Editing a nanobody against a response regulator receiver

The target is a response regulator receiver from Alphaproteobacteria.

Target sequence: MPKKVMIVEDNELNMKLFRDLVEVSGYETVLTRSGLNVLELAREHKPNLILMDIQLPEISGLDITKQLKADRSLCSIPVIAVTAFAMKGDEEQMRQGGCEDYMSKPISITHFTSIIKRFLE

Starting nanobody, numbered sequentially rather than by an antibody scheme: QVQLVESGGGLVQAGGSLRLSCAASGRTLYLKTMGWFRQAPGKEREIVGAINLGDGETYYADSVRGRVTISRDYAQNTVYLQMNSLKPEDTAVYYCAATNFGDLYWMRREGMIRYWGQGTQVTVSS

The predicted pose of the binder on its target:
């Protein structure tokens, strides 16, 4: 079965871009614009990778990541943070939250594809 | 859907004190940090200070350290900025800000802040 990438992103244009890039790379997608249902969807679909926008409304992507890593059935799923900024301290904050890597917006197609393949292949 | 409403601004003489309030309403369950920014005429907006709504940890910018105190009222979702020994250079529009990040680091990353108030004017006369 093709590997699955969950995309957590509240912006419609970013969601479309990420979905297109993941599917062109040969992977399936699980999409959500809300952080509130991420754990439920992850249990249901069992994705192999989660792309997590850390700037979500309501619950933050960092708090969701901490919840994922605290759940015994979900903690092995790698989480890649997606952020509007990539300052030196931002990376440490995301790593302490449990993110395995990060990408900054605007997204480079080459960089996006490279990171995803590294975690899925 | 979080609304932040500042109050308490006004005109005060140098050396005086002023207390600003910021009331949060709406879907406030996920707010973790709140703070204050200010923008003087012709200058970029800068952080004044911030507070973690859970444990009360505070951060203050060097330009105001020792002259301001941030506190919170658990019962009313309100954060206060007490400003003492005011100087003419404290004249600015003061904005309340809030995030759903728990570490105060993110309050100092202005572009990561989702919720802003409309601002309240503080004018310090010499």
């Amino acid at each position: 079965m093709p590997k699955k990438v969950m995309i957590v992103e509240d912006n419609e244009l970013n969601m479309k871009l990420f979905r297109d890039l993941v599917e062109v790379s040969g992977y399936e997608t699980v999409l959500t614009r809300s952080g509130l249902n991420v754990l439920e969807l992850a249990r249901e679909h069992k994705p192999n990778l989660i792309l997590m926008d850390i700037q979500l409304p309501e619950i933050s992507g960092l708090d969701i990541t901490k919840q994922l890593k605290a759940d015994r059935s979900l903690c092995s799923i790698p989480v890649i943070a997606v952020t509007a900024f990539a300052m030196k301290g931002d990376e440490e904050q995301m790593r302490q939250g449990g993110c395995e890597d990060y990408m900054s917006k605007p997204i480079s197609i080459t960089h996006f594809t490279s990171i995803i393949k590294r975690f899925l292949e | 859907q979080v609304q932040l409403v500042e109050s308490g601004g006004g005109l005060v003489q140098a050396g005086g004190s002023l207390r600003l309030s910021c009331a949060a309403s709406g879907r406030t369950l996920y707010l973790k940090t709140m703070g204050w920014f200010r923008q003087a005429p012709g200058k970029e907006r800068e952080i004044v200070g911030a507070i973690n709504l859970g444990d009360g940890e505070t951060y203050y910018a060097d330009s105001v350290r020792g002259r301001v105190t941030i506190s919170r009222d658990y019962a009313q979702n309100t954060v206060y900025l007490q400003m003492n020994s005011l100087k003419p250079e404290d004249t600015a529009v003061y904005y309340c800000a809030a995030t759903n990040f728990g570490d105060l680091y993110w309050m100092r990353r202005e572009g990561m802040i989702r919720y802003w108030g409309q601002g309240t004017q503080v004018t310090v006369s010499s």

All structures and binding outcomes here are computed predictions, not measurements.

What do K32P and G102S do to the starting nanobody?

Prediction: They are expected to improve binding greatly. Lys32 in CDR1 forms a salt bridge with the target's Asp63, which proline only grazes. In exchange, Ser102 in CDR3 hydrogen bonds to Asp63 through both backbone and side chain, where glycine had no lasting contact. Those bonds plausibly outweigh the lost bridge, though proline may also help by stiffening its loop. Both edits carry forward.

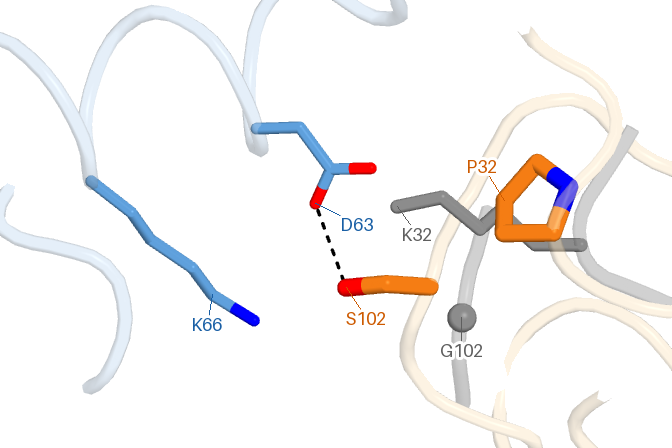
G102S and K32P near the target's Asp63 and Lys66, with old side chains gray, new ones orange and target residues blue. Here and below, any dashes link polar atoms that lie close in one sampled model; a bond that most other predictions lack is treated as absent in the text.

What if P32I, N100D, Y105D and G111D are added?

Prediction: Modeled affinity falls sharply, and the edits are dropped. The variant has no reliable bound structure, so only the old contacts offer clues. The binder's Asn100 bonds to the target backbone at Leu56, Glu58 and Ser60, while its Tyr105 lies against the target's Gly89, Asp90 and Gln93. New aspartates may be repelled by this already acidic surface.

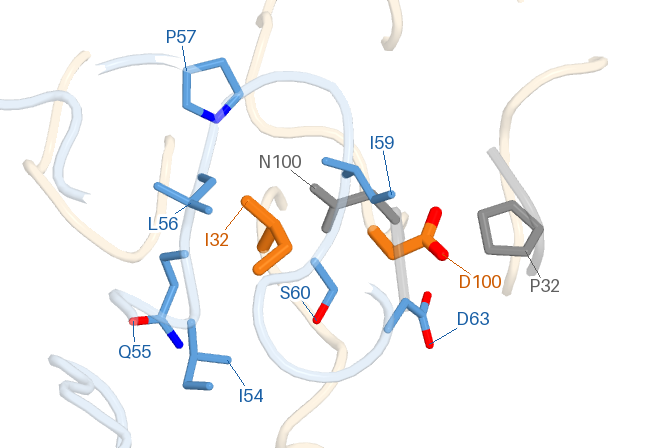
N100D and P32I beside the target's Leu56, Pro57, Ser60 and Asp63.

How does the pair R27N and Y105H fare?

Prediction: Computed affinity falls, so neither edit stays. Asn27 gives up the arginine's salt bridge to the target's Glu58. His105 still reaches the target's Asp90 and Gln93, but loses tyrosine's contact with Gly89 and its bond to the Asp90 backbone. Either loss could be responsible, and a new bond from the binder's Arg109 to the target's Lys88 backbone does not compensate.

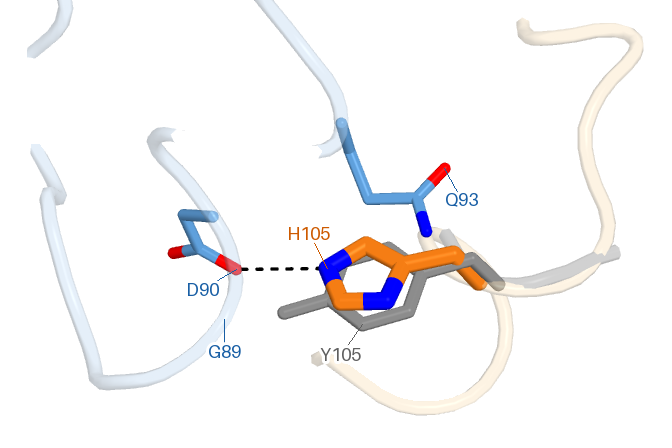
Y105H with the target's Gly89, Asp90 and Gln93.

What about R27Q together with M112F?

Prediction: Modeled affinity rises, making this the best design so far. Gln27 also gives up the bridge to the target's Glu58, so that bridge appears dispensable. In CDR3, Met112 touched the target's Gln55 and Phe85; Phe112 touches only Gln55, which the binder's Phe101 now meets as well. Snugger aromatic packing around Gln55 is a possible explanation, but neither edit is tested alone.

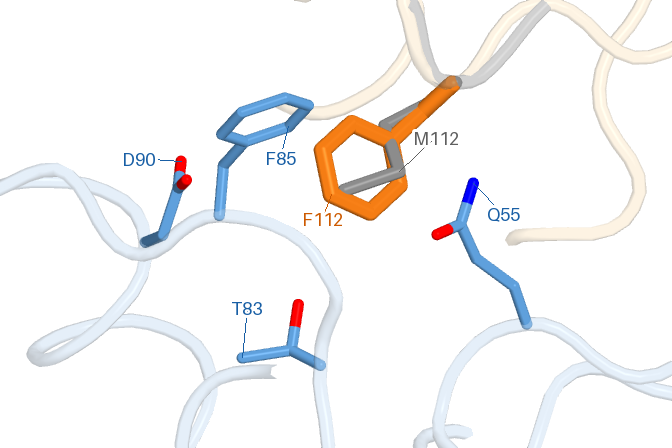
M112F among the target's Gln55, Thr83, Phe85 and Asp90.

What follows from N100S and F112G?

Prediction: The pair is expected to impair binding severely and is set aside. The model cannot place this variant with confidence. Serine may be too short to reproduce Asn100's bonds to the backbone of the target's Leu56 and Glu58, and glycine removes the ring resting on the target's Gln55.

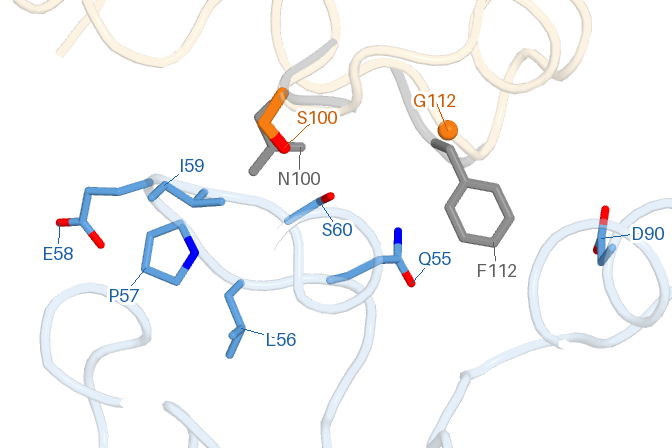
N100S and F112G laid onto the earlier design's pose, near the target's Gln55, Leu56, Glu58 and Ser60.

How do Y30F, F101G, S102R and Y105F affect the design?

Prediction: Computed affinity falls steeply, and none is kept. No dependable complex emerges. Glycine removes the Phe101 ring from the target's hydrophobic Ile54 and Leu62, while arginine replaces the small serine bonded to the target's Asp63. Both tyrosines lose their hydroxyls, including the one at the target's Asp90. The individual costs cannot be separated.

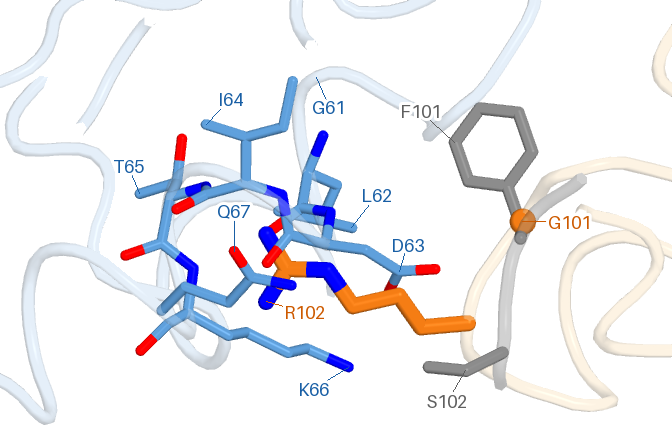
F101G and S102R overlaid on the earlier design's pose, with the target's Leu62, Asp63 and Lys66.

What happens with S102E and R109H?

Prediction: Modeled affinity falls far below that of the best design so far, which stands. The new geometry is uncertain, but glutamate would put a negative charge beside the target's Asp63. Histidine, shorter and mostly neutral, is unlikely to replace the salt bridge from the binder's Arg109 to the target's Asp90.

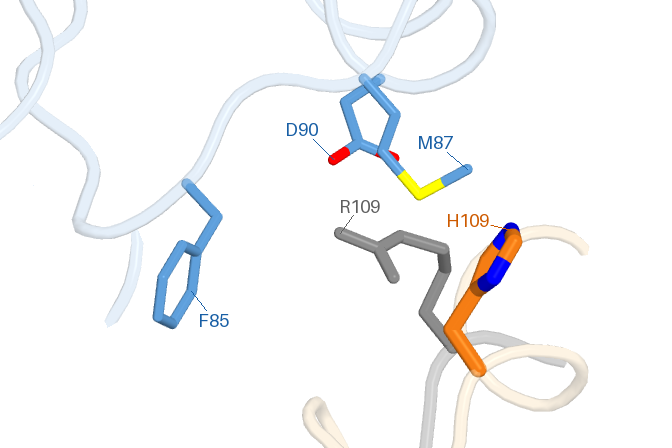
R109H laid onto the earlier design's pose, beside the target's Phe85, Met87 and Asp90.

Do R109K and F112I make a difference?

Prediction: They are expected to impair binding and are not retained. Lys109 preserves the salt bridge to the target's Asp90 but loses arginine's contact with Met87, hinting that charge is only part of the job. Ile112 touches the target's Gln55 and adds Phe85, though swapping a flat ring for a branched chain may have its own cost.

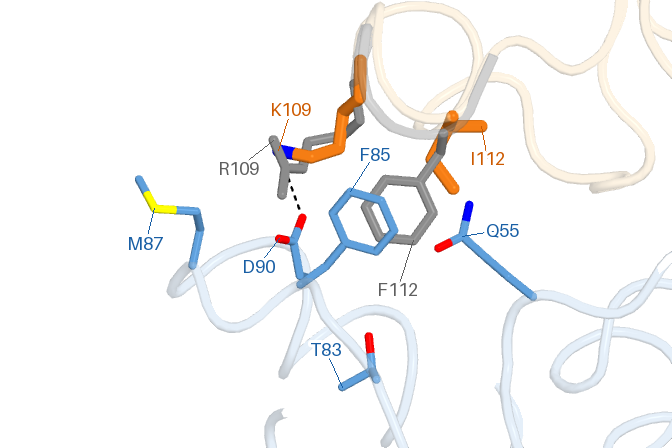
F112I and R109K with the target's Gln55, Phe85, Met87 and Asp90.

Where do Y105G, W106F, G111R and F112W lead?

Prediction: Computed affinity falls a long way, and the variant is discarded. Its placement on the target is unresolved. The binder's Tyr105 and Trp106 together cover the target helix bearing Asp90 and Gln93, with Trp106 also reaching Leu62. Deleting one ring and shrinking the other probably strips that cover, while added bulk at binder positions 111 and 112 may crowd the target's Gln55.

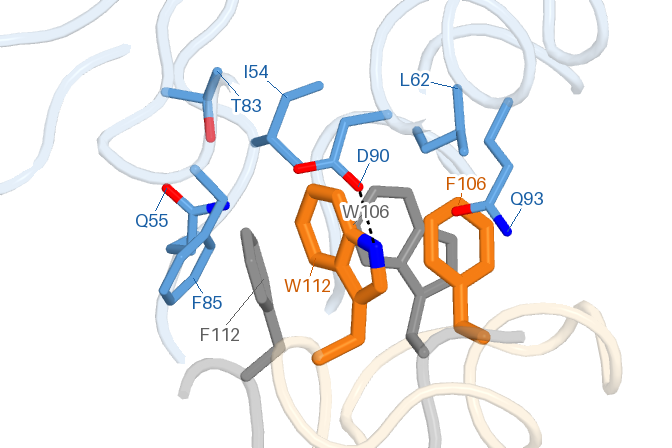
F112W and W106F amid the target's Gln55, Leu62, Phe85, Asp90 and Gln93.

What is the effect of S102R with D103A?

Prediction: The edits are expected to impair binding greatly, so both are dropped. No trustworthy bound structure results. Arginine might seem a natural partner for the target's Asp63, but it may not fit where Ser102 bonds at close range. The binder's Asp103 only brushes the target's Lys66 and Gln93, which makes the serine edit the likelier cause without proving it.

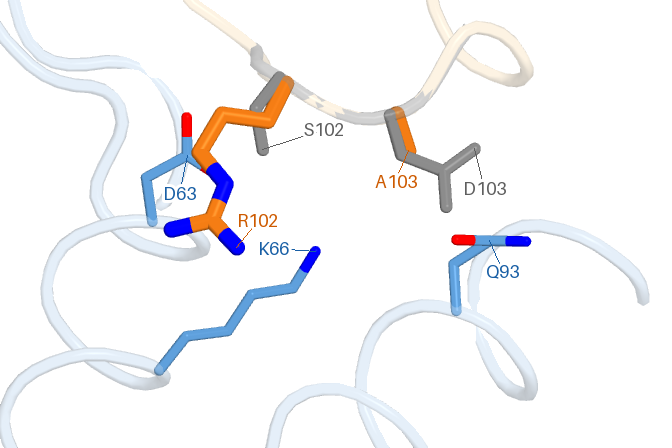
S102R and D103A placed on the earlier design's pose, near the target's Asp63, Lys66 and Gln93.

How does the design respond to Q27R, L31I, E57S and T99N?

Prediction: Modeled affinity rises, and all four edits join the best design so far. None of these positions holds a steady contact with the target before or after, so the effect seems indirect. The binder's Tyr30 leaves the target's Leu36 and Glu58 to lie against Asp63 and hydrogen bond with it. The binder's Asn100 trades a bond to the target backbone at Glu58 for one at Pro57. Subtle loop reshaping may help, as may a more positive binder facing an acidic site.

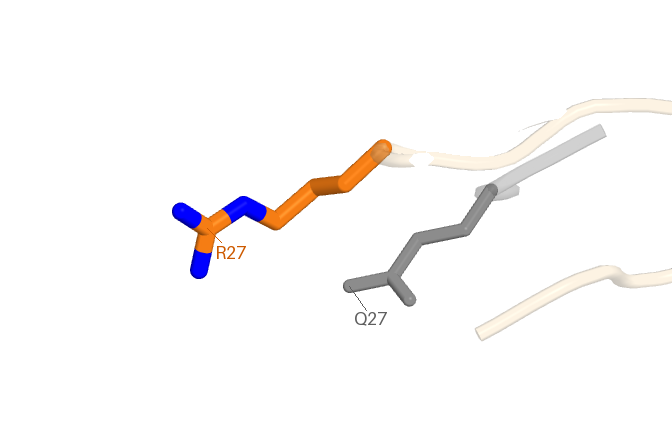
Q27R, with no target residue close enough to be drawn.

What comes of N99T and F112M?

Prediction: Computed affinity falls sharply, so Asn99 and Phe112 stay. Neither residue at binder position 99 engages the target. Met112 keeps the target's Gln55 and regains Phe85, while the binder's Arg109 loses its packing against the target's Asp90. These modest shifts do not readily explain so large a drop.

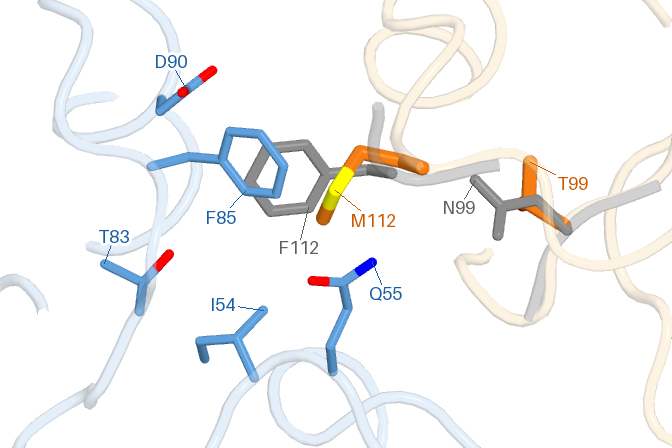
F112M and N99T, shown with the target's Gln55, Phe85 and Asp90.

What do Y105F and R109N change?

Prediction: They are expected to impair binding severely and are left behind. The model finds no convincing arrangement, but both edits remove partners of the target's Asp90: the tyrosine hydroxyl and the arginine's positive charge. That suggests the polar bonds around this aspartate matter, even when an aromatic ring remains.

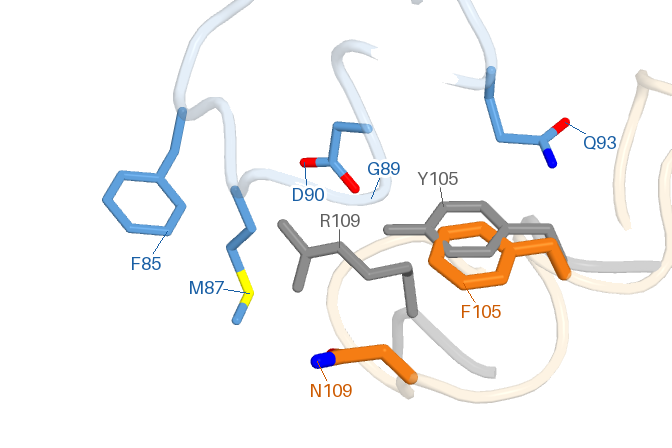
Y105F and R109N overlaid on the earlier design's pose, with the target's Met87, Gly89, Asp90 and Gln93.

And R109Q paired with Y115F?

Prediction: Modeled affinity falls steeply, and neither is adopted. Neutral Gln109 loses the salt bridge and merely skims the target's Met87 and Asp90. Phe115 loses tyrosine's faint contact with the target's Pro57. Packing also lapses between the binder's Asn100 and Tyr105 and the target's Glu58 and Gly89, respectively. The missing bridge is the most plausible cause, though it is not isolated.

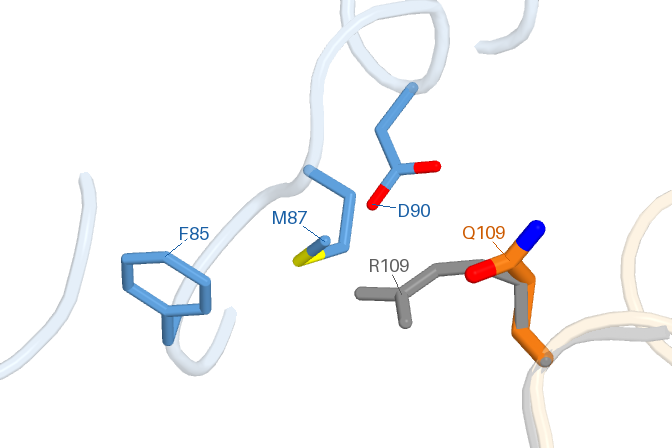
R109Q next to the target's Phe85, Met87 and Asp90.

How do T28L, Y30G, G111S and F112S play out?

Prediction: Computed affinity falls greatly, leaving the best design so far unchanged. Gly30 loses tyrosine's hold on the target's Ile59 and Asp63, and Ser112 meets the target's Phe85 instead of Gln55. Leu28 makes no lasting contact, and Ser111 only faint ones. The binder's Trp106 gains contact with the target's Phe85 and a bond to Gln93, apparently too little to offset the missing rings.

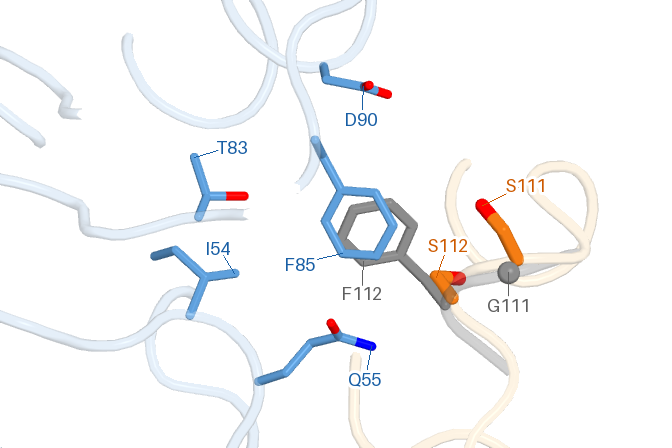
F112S and G111S near the target's Ile54, Gln55 and Phe85.

What results from Y30V, N100K, F101Y and D103V?

Prediction: The set is expected to impair binding greatly and is not kept. Without a credible complex, explanations are tentative. Valine cannot reproduce Tyr30's hydrogen bond to the target's Asp63, and lysine is a poor mimic of the Asn100 amide against the target backbone. Tyr101 would also bring a polar hydroxyl toward the target's Ile54 and Leu62.

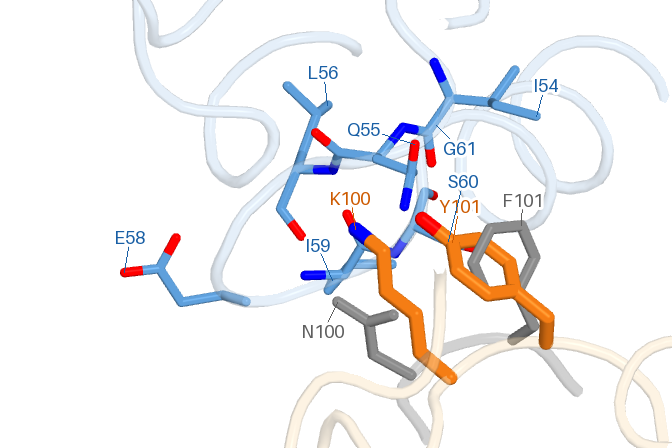
N100K and F101Y laid onto the earlier design's pose, by the target's Ile54, Leu56, Glu58 and Ser60.

The best design overall carries L31I, K32P, E57S, T99N, G102S and M112F, with Arg27 restored. Its predicted affinity is far above the starting nanobody's, and its interface is modeled with confidence.

Final sequence: QVQLVESGGGLVQAGGSLRLSCAASGRTLYIPTMGWFRQAPGKEREIVGAINLGDGSTYYADSVRGRVTISRDYAQNTVYLQMNSLKPEDTAVYYCAANNFSDLYWMRREGFIRYWGQGTQVTVSS

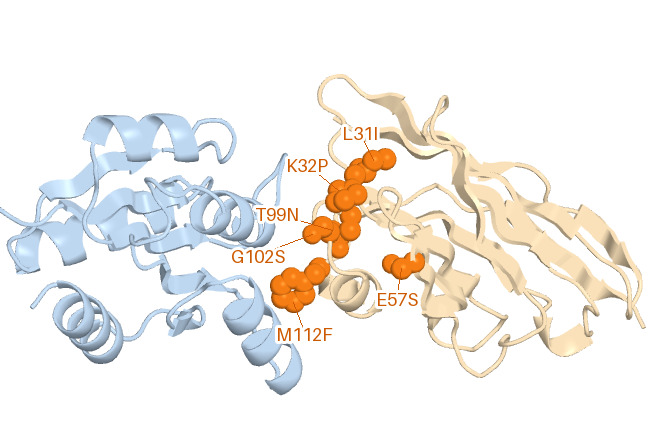
The whole final complex, with the target pale blue, the binder pale orange and side chains that differ from the start as orange spheres.

The predictions favor a binder that works mainly through CDR3 and supplies partners for the target's Asp63 and Asp90. Asp63 is served by a small hydrogen bond donor, Ser102, along with Tyr30 from CDR1. Asp90 is served by the hydroxyl of Tyr105 and the long, positive side chain of Arg109. The binder's aromatic Phe101 and Trp106 cover the target's Ile54 and Leu62, and its Phe112 rests on the target's Gln55. A compact neutral amide, the binder's Asn100, fastens the target loop from Leu56 to Ser60, aided by the binder's Arg114.

Because the edits always come in groups, each preference is an inference. Still, the predictions argue against adding acidic residues at this interface, putting long or charged side chains at binder position 102, replacing Asn100 or Arg109, and trimming the aromatic side chains that touch the target.